A surface made largely of helix, with alanines and glycines where larger side chains might have offered a grip, poses a problem of fit. On the DUF2795 domain-containing protein from Micromonosporaceae, an antibody Fv had to cover such a surface while also accommodating a tyrosine, two aspartates and an arginine. Binding was never measured, and all structures and outcomes described here were computed.

The target sequence was: MPAITRTELLTHVEAAFADGPASRDRLLAYAVGSHARPEVVAVLERLPDKPYSTIRDLWYDLPDVPVTA

The starting Fv was: VH: QVQLVQSGAEVKKPGASVKVSCKASGYTFTVFPINWMRQAPGQGLEWMGWINTDSGGATYADKFQGRVTFTLDTSISTAYMELSRLRSDDTAVYYCARGIPGSFGTILQKWGQGTLVTVSS VL: DVVMTQSPLSLPVTLGQPASISCRSSQSLVGGYGYNLLHWYLQKPGQSPQLLIYLASIREWGVPDRFSGSGSGTDFTLKISRVEAEDVGVYYCMQSLHSPPTFGQGTKLEIK

Predicted complex (target, then binder):
């Protein structure tokens, strides 16, 4: 089962930031709606419940997720 | 800022067609689907269908199948709705709205300002 | 088609007081990952609708936190903890699980 990467996460959640900051619930909705695999959803579920101003702010709370596999 | 700007009001006779435009700005047009709704005077909202702005694939509500066509011009970030064989009960405000990507594409985050189409004999 | 029934249809409220709007669907709205595909829109006088709450309980960006959504399955509620003058308009619930997506008939909120 391949480990998740920042590249994979980005494909599911980048659009969540189109209208402004994205909360955890918004990130989860976008991931589910784009058919993210369960491992991606699980990583997002563990995030603190706070607004993220940009995708880069997300990485501070996911330090162990590598850019590529 | 995300905007959907629709074409102006139209007055048509029964039997004619109308084409409403919806120009998007402030985001990547092909990432988000476009839905079309209408609202007859003093009435509620009715979904007409939606178009995938990446593939151009459209889905029409059964009620409008055969009379409505959705098209795109991605070079100017614009969606179109054409309704043919107009009847007086097609008098309504027509809205475009942007959905979120994927299978939740009918969650309507941003709406155009609406286009009044009046069909009178 | 899935029928969406709102109550009340007319809702006069005193400024600063709470308001509650009910929405019931003729079929369950539970979809993938347990999400309820039920959304709330506000149409202010003379304006197009704007999204307030999606997936039953998620507040859209920029919507004040006095708005909240709850419910699951067939019964859903929109609550406004303290009504302000800018909240006047018609509230619509919408289901998007079953084709075609359908709207409730609307609840007109007015200040008395």
């Amino acid at each position: 089962m391949p480990a998740i990467t920042r590249t994979e996460l980005l494909t599911h959640v980048e659009a969540a930031f189109a209208d402004g900051p994205a909360s955890r619930d918004r990130l989860l909705a976008y991931a589910v709606g784009s058919h993210a695999r369960p491992e991606v959803v699980a990583v997002l579920e563990r995030l603190p419940d706070k607004p993220y101003s940009t995708i880069r702010d997300l990485w501070y709370d996911l330090p162990d997720v590598p850019v590529t596999a | 800022q995300v905007q959907l700007v629709q074409s102006g009001a139209e007055v048509k006779k029964p039997g004619a067609s109308v084409k409403v435009s919806c120009k998007a700005s402030g985001y990547t047009f092909t990432v988000f689907p476009i839905n079309w709704m209408r609202q007859a005077p003093g009435q509620g909202l009715e979904w007409m269908g939606w178009i995938n702005t990446d593939s151009g694939g459209a889905t029409y509500a059964d009620k409008f199948q055969g009379r409505v066509t959705f098209t795109l011009d991605t070079s100017i970030s614009t969606a179109y709705m054409e309704l043919s064989r107009l009847r007086s009960d097609d008098t309504a405000v027509y809205y475009c709205a942007r959905g979120i990507p994927g299978s939740f594409g009918t969650i309507l985050q941003k709406w155009g300002q609406g286009t009044l189409v009046t069909v009178s004999s | 088609d899935v029928v969406m029934t709102q109550s009340p249809l007319s809702l006069p409220v005193t400024l600063g007081q709470p308001a509650s709007i009910s929405c019931r669907s003729s079929q369950s709205l539970v979809g993938g990952y347990g999400y309820n595909l039920l959304h709330w829109y506000l149409q202010k006088p003379g304006q197009s609708p704007q999204l307030l709450i999606y997936l039953a309980s998620i507040r859209e960006w920029g919507v004040p936190d006095r708005f909240s959504g709850s419910g699951s399955g067939t019964d859903f509620t929109l609550k406004i903890s303290r009504v302000e003058a800018e909240d006047v308009g018609v509230y619509y619930c919408m289901q998007s699980l079953h084709s075609p997506p359908t709207f409730g008939q609307g609840t007109k909120l007015e200040i008395k």

Heavy- and light-chain residues carry the prefixes H: and L:, and target residues carry none. Numbering runs sequentially along each chain and follows no antibody convention. Each mutant was made from, and compared with, the working design, the best one found up to that point.

The first swap, L:Y35R, replaced a CDR-L1 tyrosine that rested against Val32. Predicted affinity decreased. The arginine only grazed Leu28 and Val32, although L:Tyr33 gained a hydrogen bond to the Ala36 backbone and L:Leu55 met Ala29. A flexible, charged side chain was probably a poorer cover for the valine than an aromatic ring.

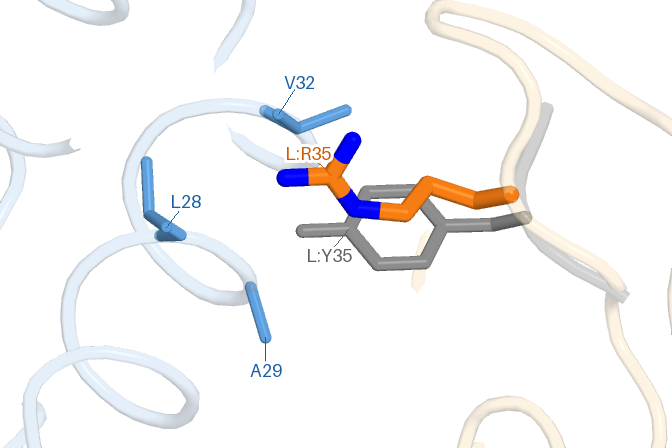
The L:Y35R swap near Leu28, Ala29 and Val32, with the old side chain in gray, the new one in orange and target residues in blue. Throughout, dashed lines are the polar contacts of just the one model drawn; some don't hold up in repeat predictions, and the text doesn't count them.

In the framework, L:Y54V shortened a tyrosine that lightly brushed Arg26 and Ala29. The calculation disfavored this mutant. Valine kept only a faint contact with Ala29, and the pose shifted. H:Ile100 reached Gly33 and Ser34, H:Pro101 traded Ala15 for Thr11, H:Phe32 left Ala18, and the salt bridge between H:Arg98 and Asp19 broke. Despite its light contacts, the tyrosine may have helped set the orientation of the Fv.

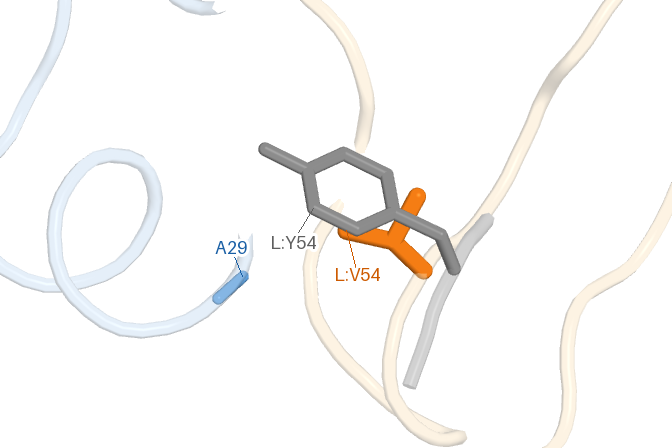
L:Y54V beside Ala29, with the old binder laid onto the new pose.

H:D54G removed the side chain of a CDR-H2 aspartate that had no consistent contact with the target. Predicted affinity was essentially unchanged, and the swap was not kept. Glycine found no partner either, as would be expected for a position outside the interface.

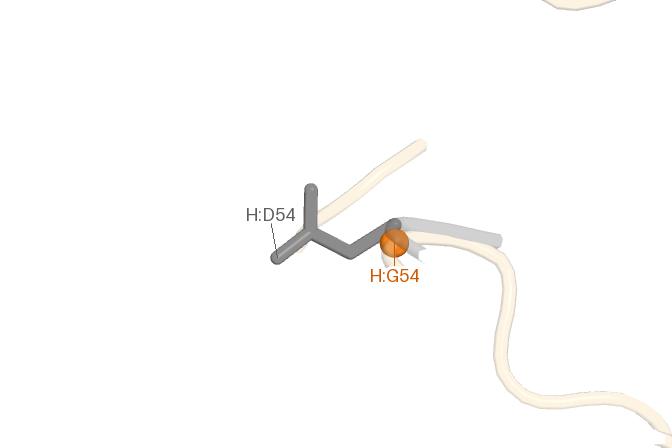
H:D54G, with no target residue near enough to be drawn.

H:F32Y added a hydroxyl to the CDR-H1 ring that lay against Ala15 and Ala18. The swap was predicted to destabilize the complex greatly. Tyrosine stayed on Ala15 and hydrogen-bonded to its backbone, but lost Ala18, while H:Lys110 parted from Asp19. Accommodating the hydroxyl probably drew the ring out of a snug nonpolar fit, at a cost the new bond did not repay.

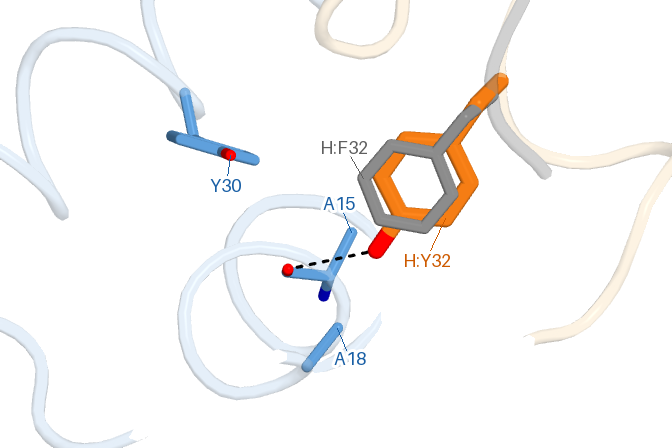
H:F32Y with Ala15, Ala18 and Tyr30.

In CDR-H3, H:S103T added a methyl group to a serine that hydrogen-bonded to the Gly33 backbone through both its own backbone and its side chain. The calculation treated the swap as roughly neutral, so serine stayed. Threonine preserved both bonds and also touched His35, an addition that apparently mattered little.

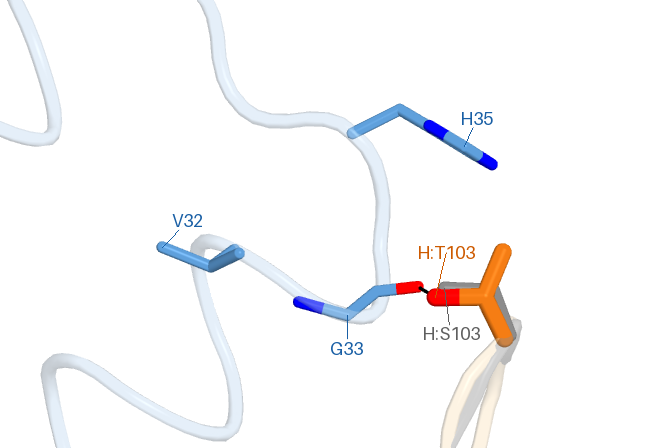
H:S103T with Val32, Gly33 and His35.

H:P101F put an aromatic residue in place of the CDR-H3 proline that sat against Ala15 and Tyr30. This mutant was far inferior by the score. Phenylalanine retained both partners and added Ser34, so the contacts alone did not explain the result. Proline restricts its own backbone, and losing that restraint may have loosened the loop.

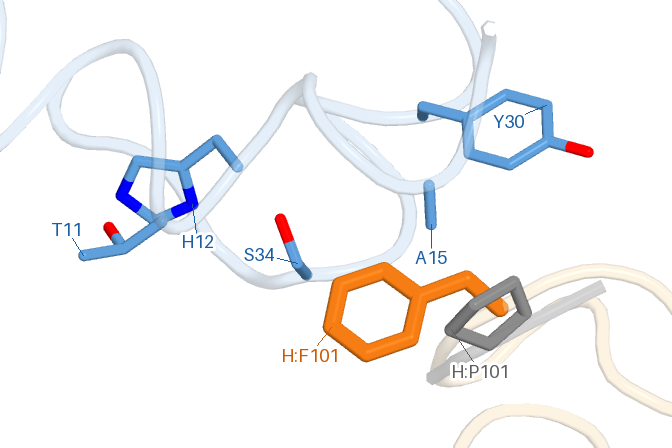
H:P101F among Thr11, His12, Ala15, Tyr30 and Ser34.

The adjacent glycine, which made only glancing contact with Gly33, was changed in H:G102A. Predicted affinity decreased sharply. The mutant could not be placed reliably on the target, leaving no new contacts to interpret. The loop may have needed a backbone conformation accessible mainly to glycine, or lacked room for a methyl group.

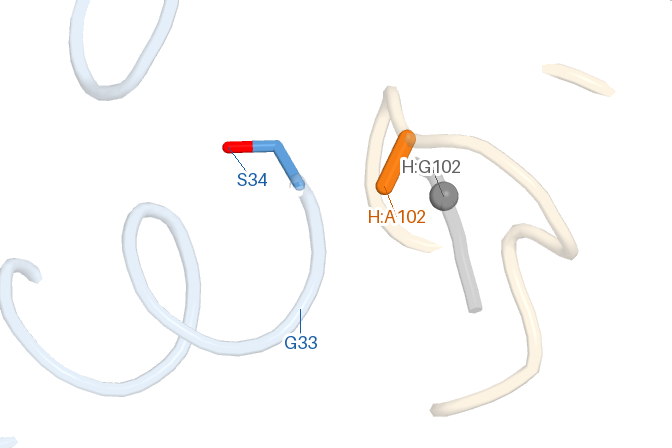
H:G102A near Gly33 and Ser34.

H:V31L lengthened a CDR-H1 valine that just reached Ala15. It was disfavored by the calculation. Though larger, leucine made no persistent contact with the target. So small a loss hardly accounted for the outcome, but the compact, β-branched valine may have suited the local loop shape better.

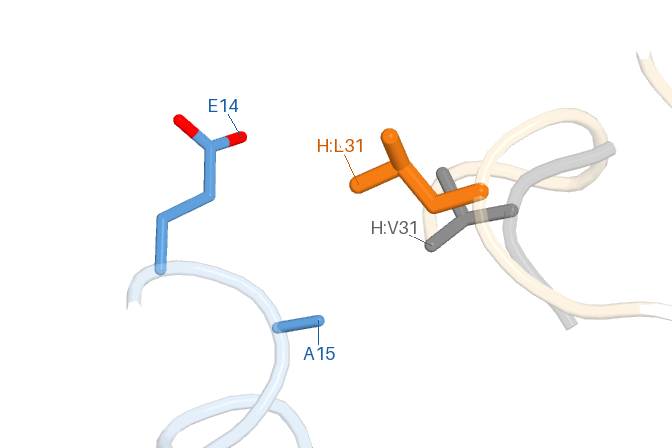
H:V31L near Glu14 and Ala15.

In CDR-L2, L:E60W replaced a glutamate that formed a salt bridge with Arg26 but also lay near the like-charged Asp19. A large destabilization of the complex was predicted, and no dependable binding geometry emerged. Losing the salt bridge and forcing a bulky indole between charged groups probably outweighed any relief from repulsion.

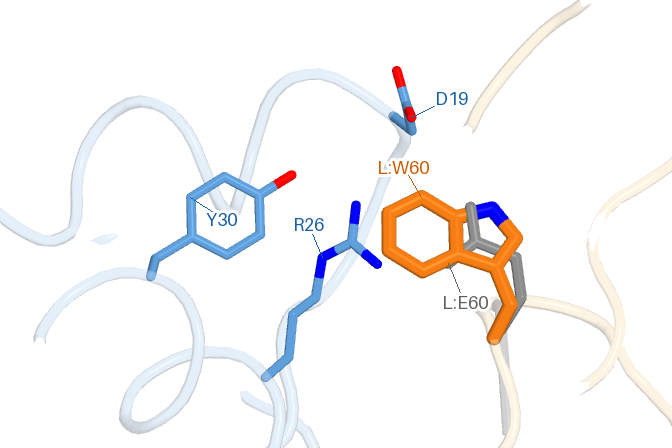
L:E60W laid onto the earlier design's pose, with Asp19, Arg26 and Tyr30.

H:P101L substituted an aliphatic side chain for the proline resting on Ala15 and Tyr30. The calculation strongly disfavored it. Leucine held Tyr30 and reached Ser34 but gave up Ala15. Although L:Trp61 gained Gly20, H:Phe32 lost Ala18, H:Lys110 lost Asp19, and the H:Ser103 side chain no longer bonded to Gly33. Since phenylalanine had also fared badly, the position probably depended on the small size or rigidity of proline more than on hydrophobic surface.

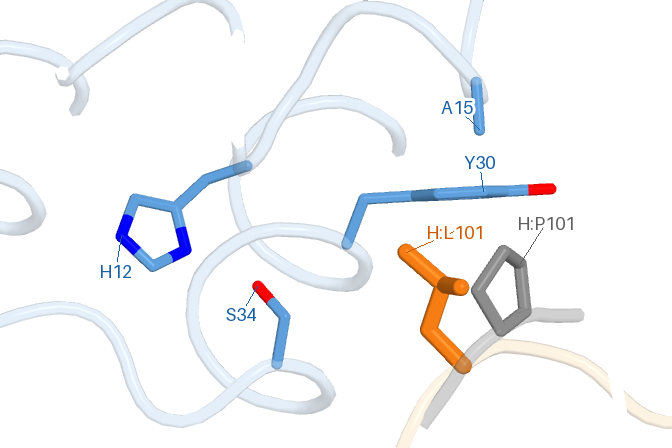
H:P101L with His12, Ala15, Tyr30 and Ser34.

L:W61L exchanged a CDR-L2 tryptophan, which leaned on Pro21 in a target loop, for a smaller aliphatic residue. Predicted affinity increased, and this mutant became the working design. Leucine lay along Asp19, Gly20 and Pro21, while H:Lys110 lost its contact with Asp19. The branched side chain seemed to follow the turn of the loop more closely than a rigid, flat indole could.

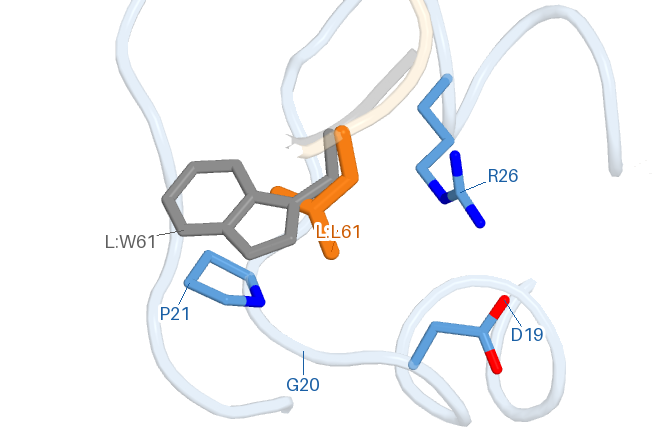
L:W61L with Asp19, Gly20, Pro21 and Arg26.

On that background, L:I58Y placed an aromatic ring where a CDR-L2 isoleucine had touched Asp25. By the score, the mutant was greatly inferior. Tyrosine still met Asp25, L:Tyr33 bonded to the Ala36 backbone and L:Leu55 reached Ala29. However, L:Leu61 came away from Asp19 and Pro21, and H:Arg98 drew close to the similarly positive Arg26. The added bulk may have levered the nearby leucine off its loop.

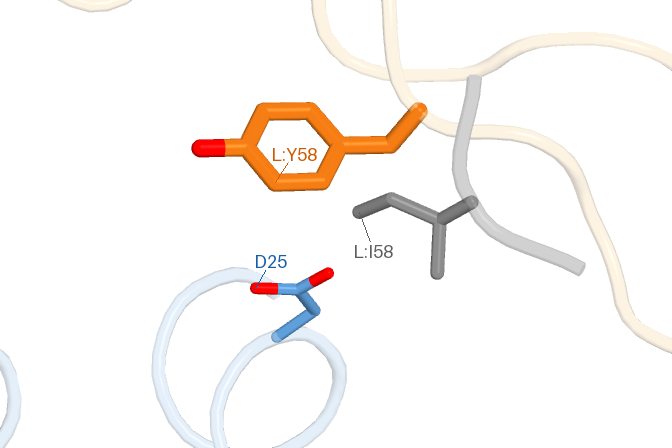
L:I58Y beside Asp25.

L:I58R replaced the same isoleucine, next to Asp25, with a positively charged residue. This was predicted to destabilize the complex severely. Arginine lay against Asp25 and formed a salt bridge with it, while H:Val2 gained Asp19 and H:Phe32 gained Tyr30. Yet L:Leu61 lost Asp19 and Gly20, and H:Arg98 again approached Arg26. Both larger residues had thus disturbed the leucine, suggesting that compactness mattered more here than complementary charge.

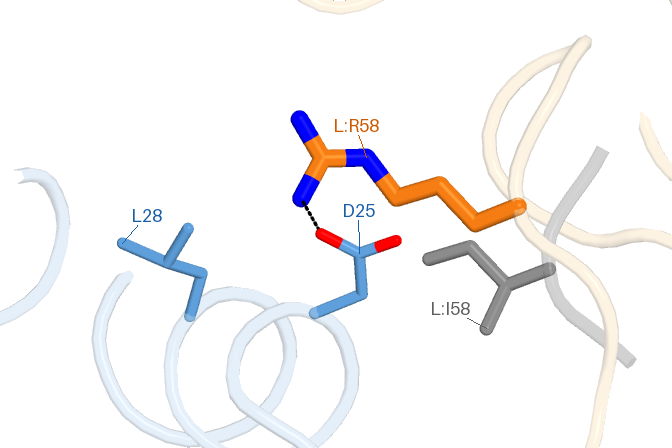
L:I58R with Asp25 and Leu28.

H:I100M exchanged the CDR-H3 isoleucine that lay on Tyr30 for a longer, unbranched side chain. The calculation favored the swap, and it joined L:W61L in the working design. Methionine kept Tyr30 and extended to Ala29. Its flexibility probably let it settle along the helix and cover more nonpolar surface. H:Arg98 neared Arg26 here too, so that approach alone was unlikely to explain the results at L:Ile58.

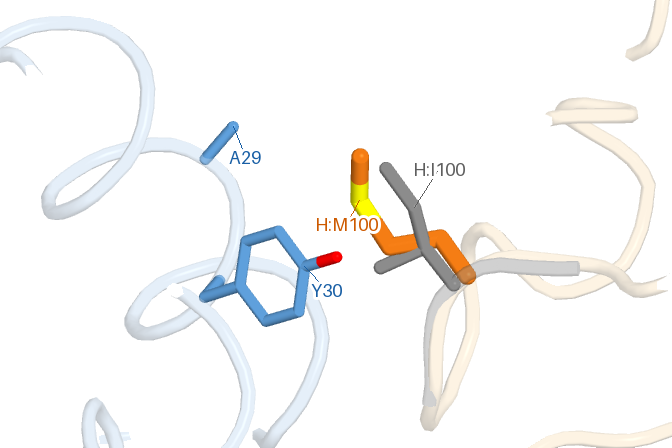
H:I100M with Ala29 and Tyr30.

H:S103P introduced proline at the serine whose backbone and hydroxyl both bonded to Gly33. A steep decrease in predicted affinity followed. Proline pressed against Gly33 and His35 but formed neither hydrogen bond, and L:Tyr33 lost Val41. Proline lacks both an amide hydrogen and a hydroxyl, whereas the tolerated threonine had kept both, so these bonds probably helped anchor the loop.

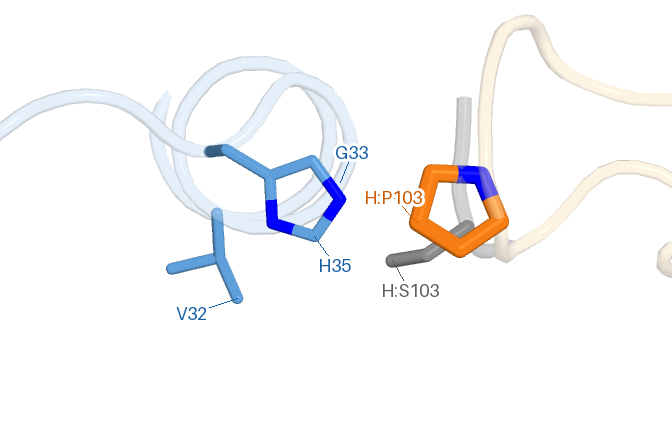
H:S103P with Val32, Gly33 and His35.

The best design overall carried L:W61L and H:I100M. It was far superior to the starting Fv by the score, and its interface was predicted with confidence.

Its sequence was: VH: QVQLVQSGAEVKKPGASVKVSCKASGYTFTVFPINWMRQAPGQGLEWMGWINTDSGGATYADKFQGRVTFTLDTSISTAYMELSRLRSDDTAVYYCARGMPGSFGTILQKWGQGTLVTVSS VL: DVVMTQSPLSLPVTLGQPASISCRSSQSLVGGYGYNLLHWYLQKPGQSPQLLIYLASIRELGVPDRFSGSGSGTDFTLKISRVEAEDVGVYYCMQSLHSPPTFGQGTKLEIK

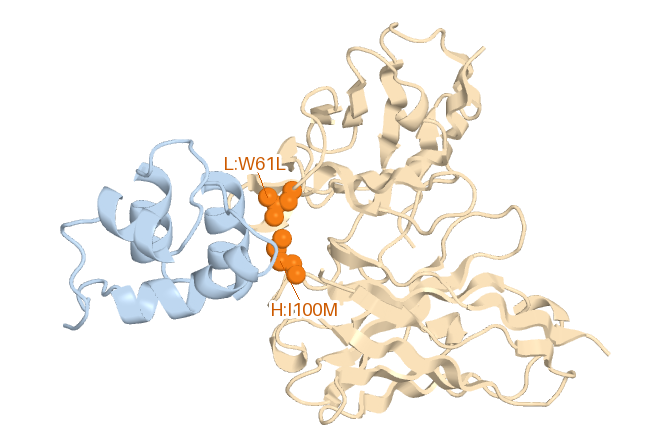
The whole final complex, with the target in pale blue, the binder in pale orange and the L:Leu61 and H:Met100 side chains as orange spheres.

Taken together, the predictions favored a closely fitted nonpolar cover for the helix running through Ala29, Tyr30, Val32 and Gly33. CDR-H3 supplied much of it, with flexible H:Met100, compact H:Pro101 and aromatic H:Phe104, while H:Gln109 hydrogen-bonded to Tyr30. The loop appeared to need H:Gly102, followed by a serine or threonine able to bond to the Gly33 backbone. Around this center, the calculation preferred the plain ring of H:Phe32 at Ala18 and the aromatic L:Tyr35 beside L:Tyr33 at Val32, with L:Tyr54 retained in the framework. Toward the charged edge, it favored modest aliphatic residues, L:Ile58 at Asp25 and L:Leu61 along the loop from Asp19 to Pro21, together with salt bridges from H:Arg98 to Asp19 and from L:Glu60 to Arg26.

The predictions argued against adding bulk at H:Val31, H:Pro101 or L:Ile58, giving up either salt bridge, or altering the pattern of proline and glycine in CDR-H3. They also disfavored new hydrogen bonds or charge pairs that came at the expense of existing packing.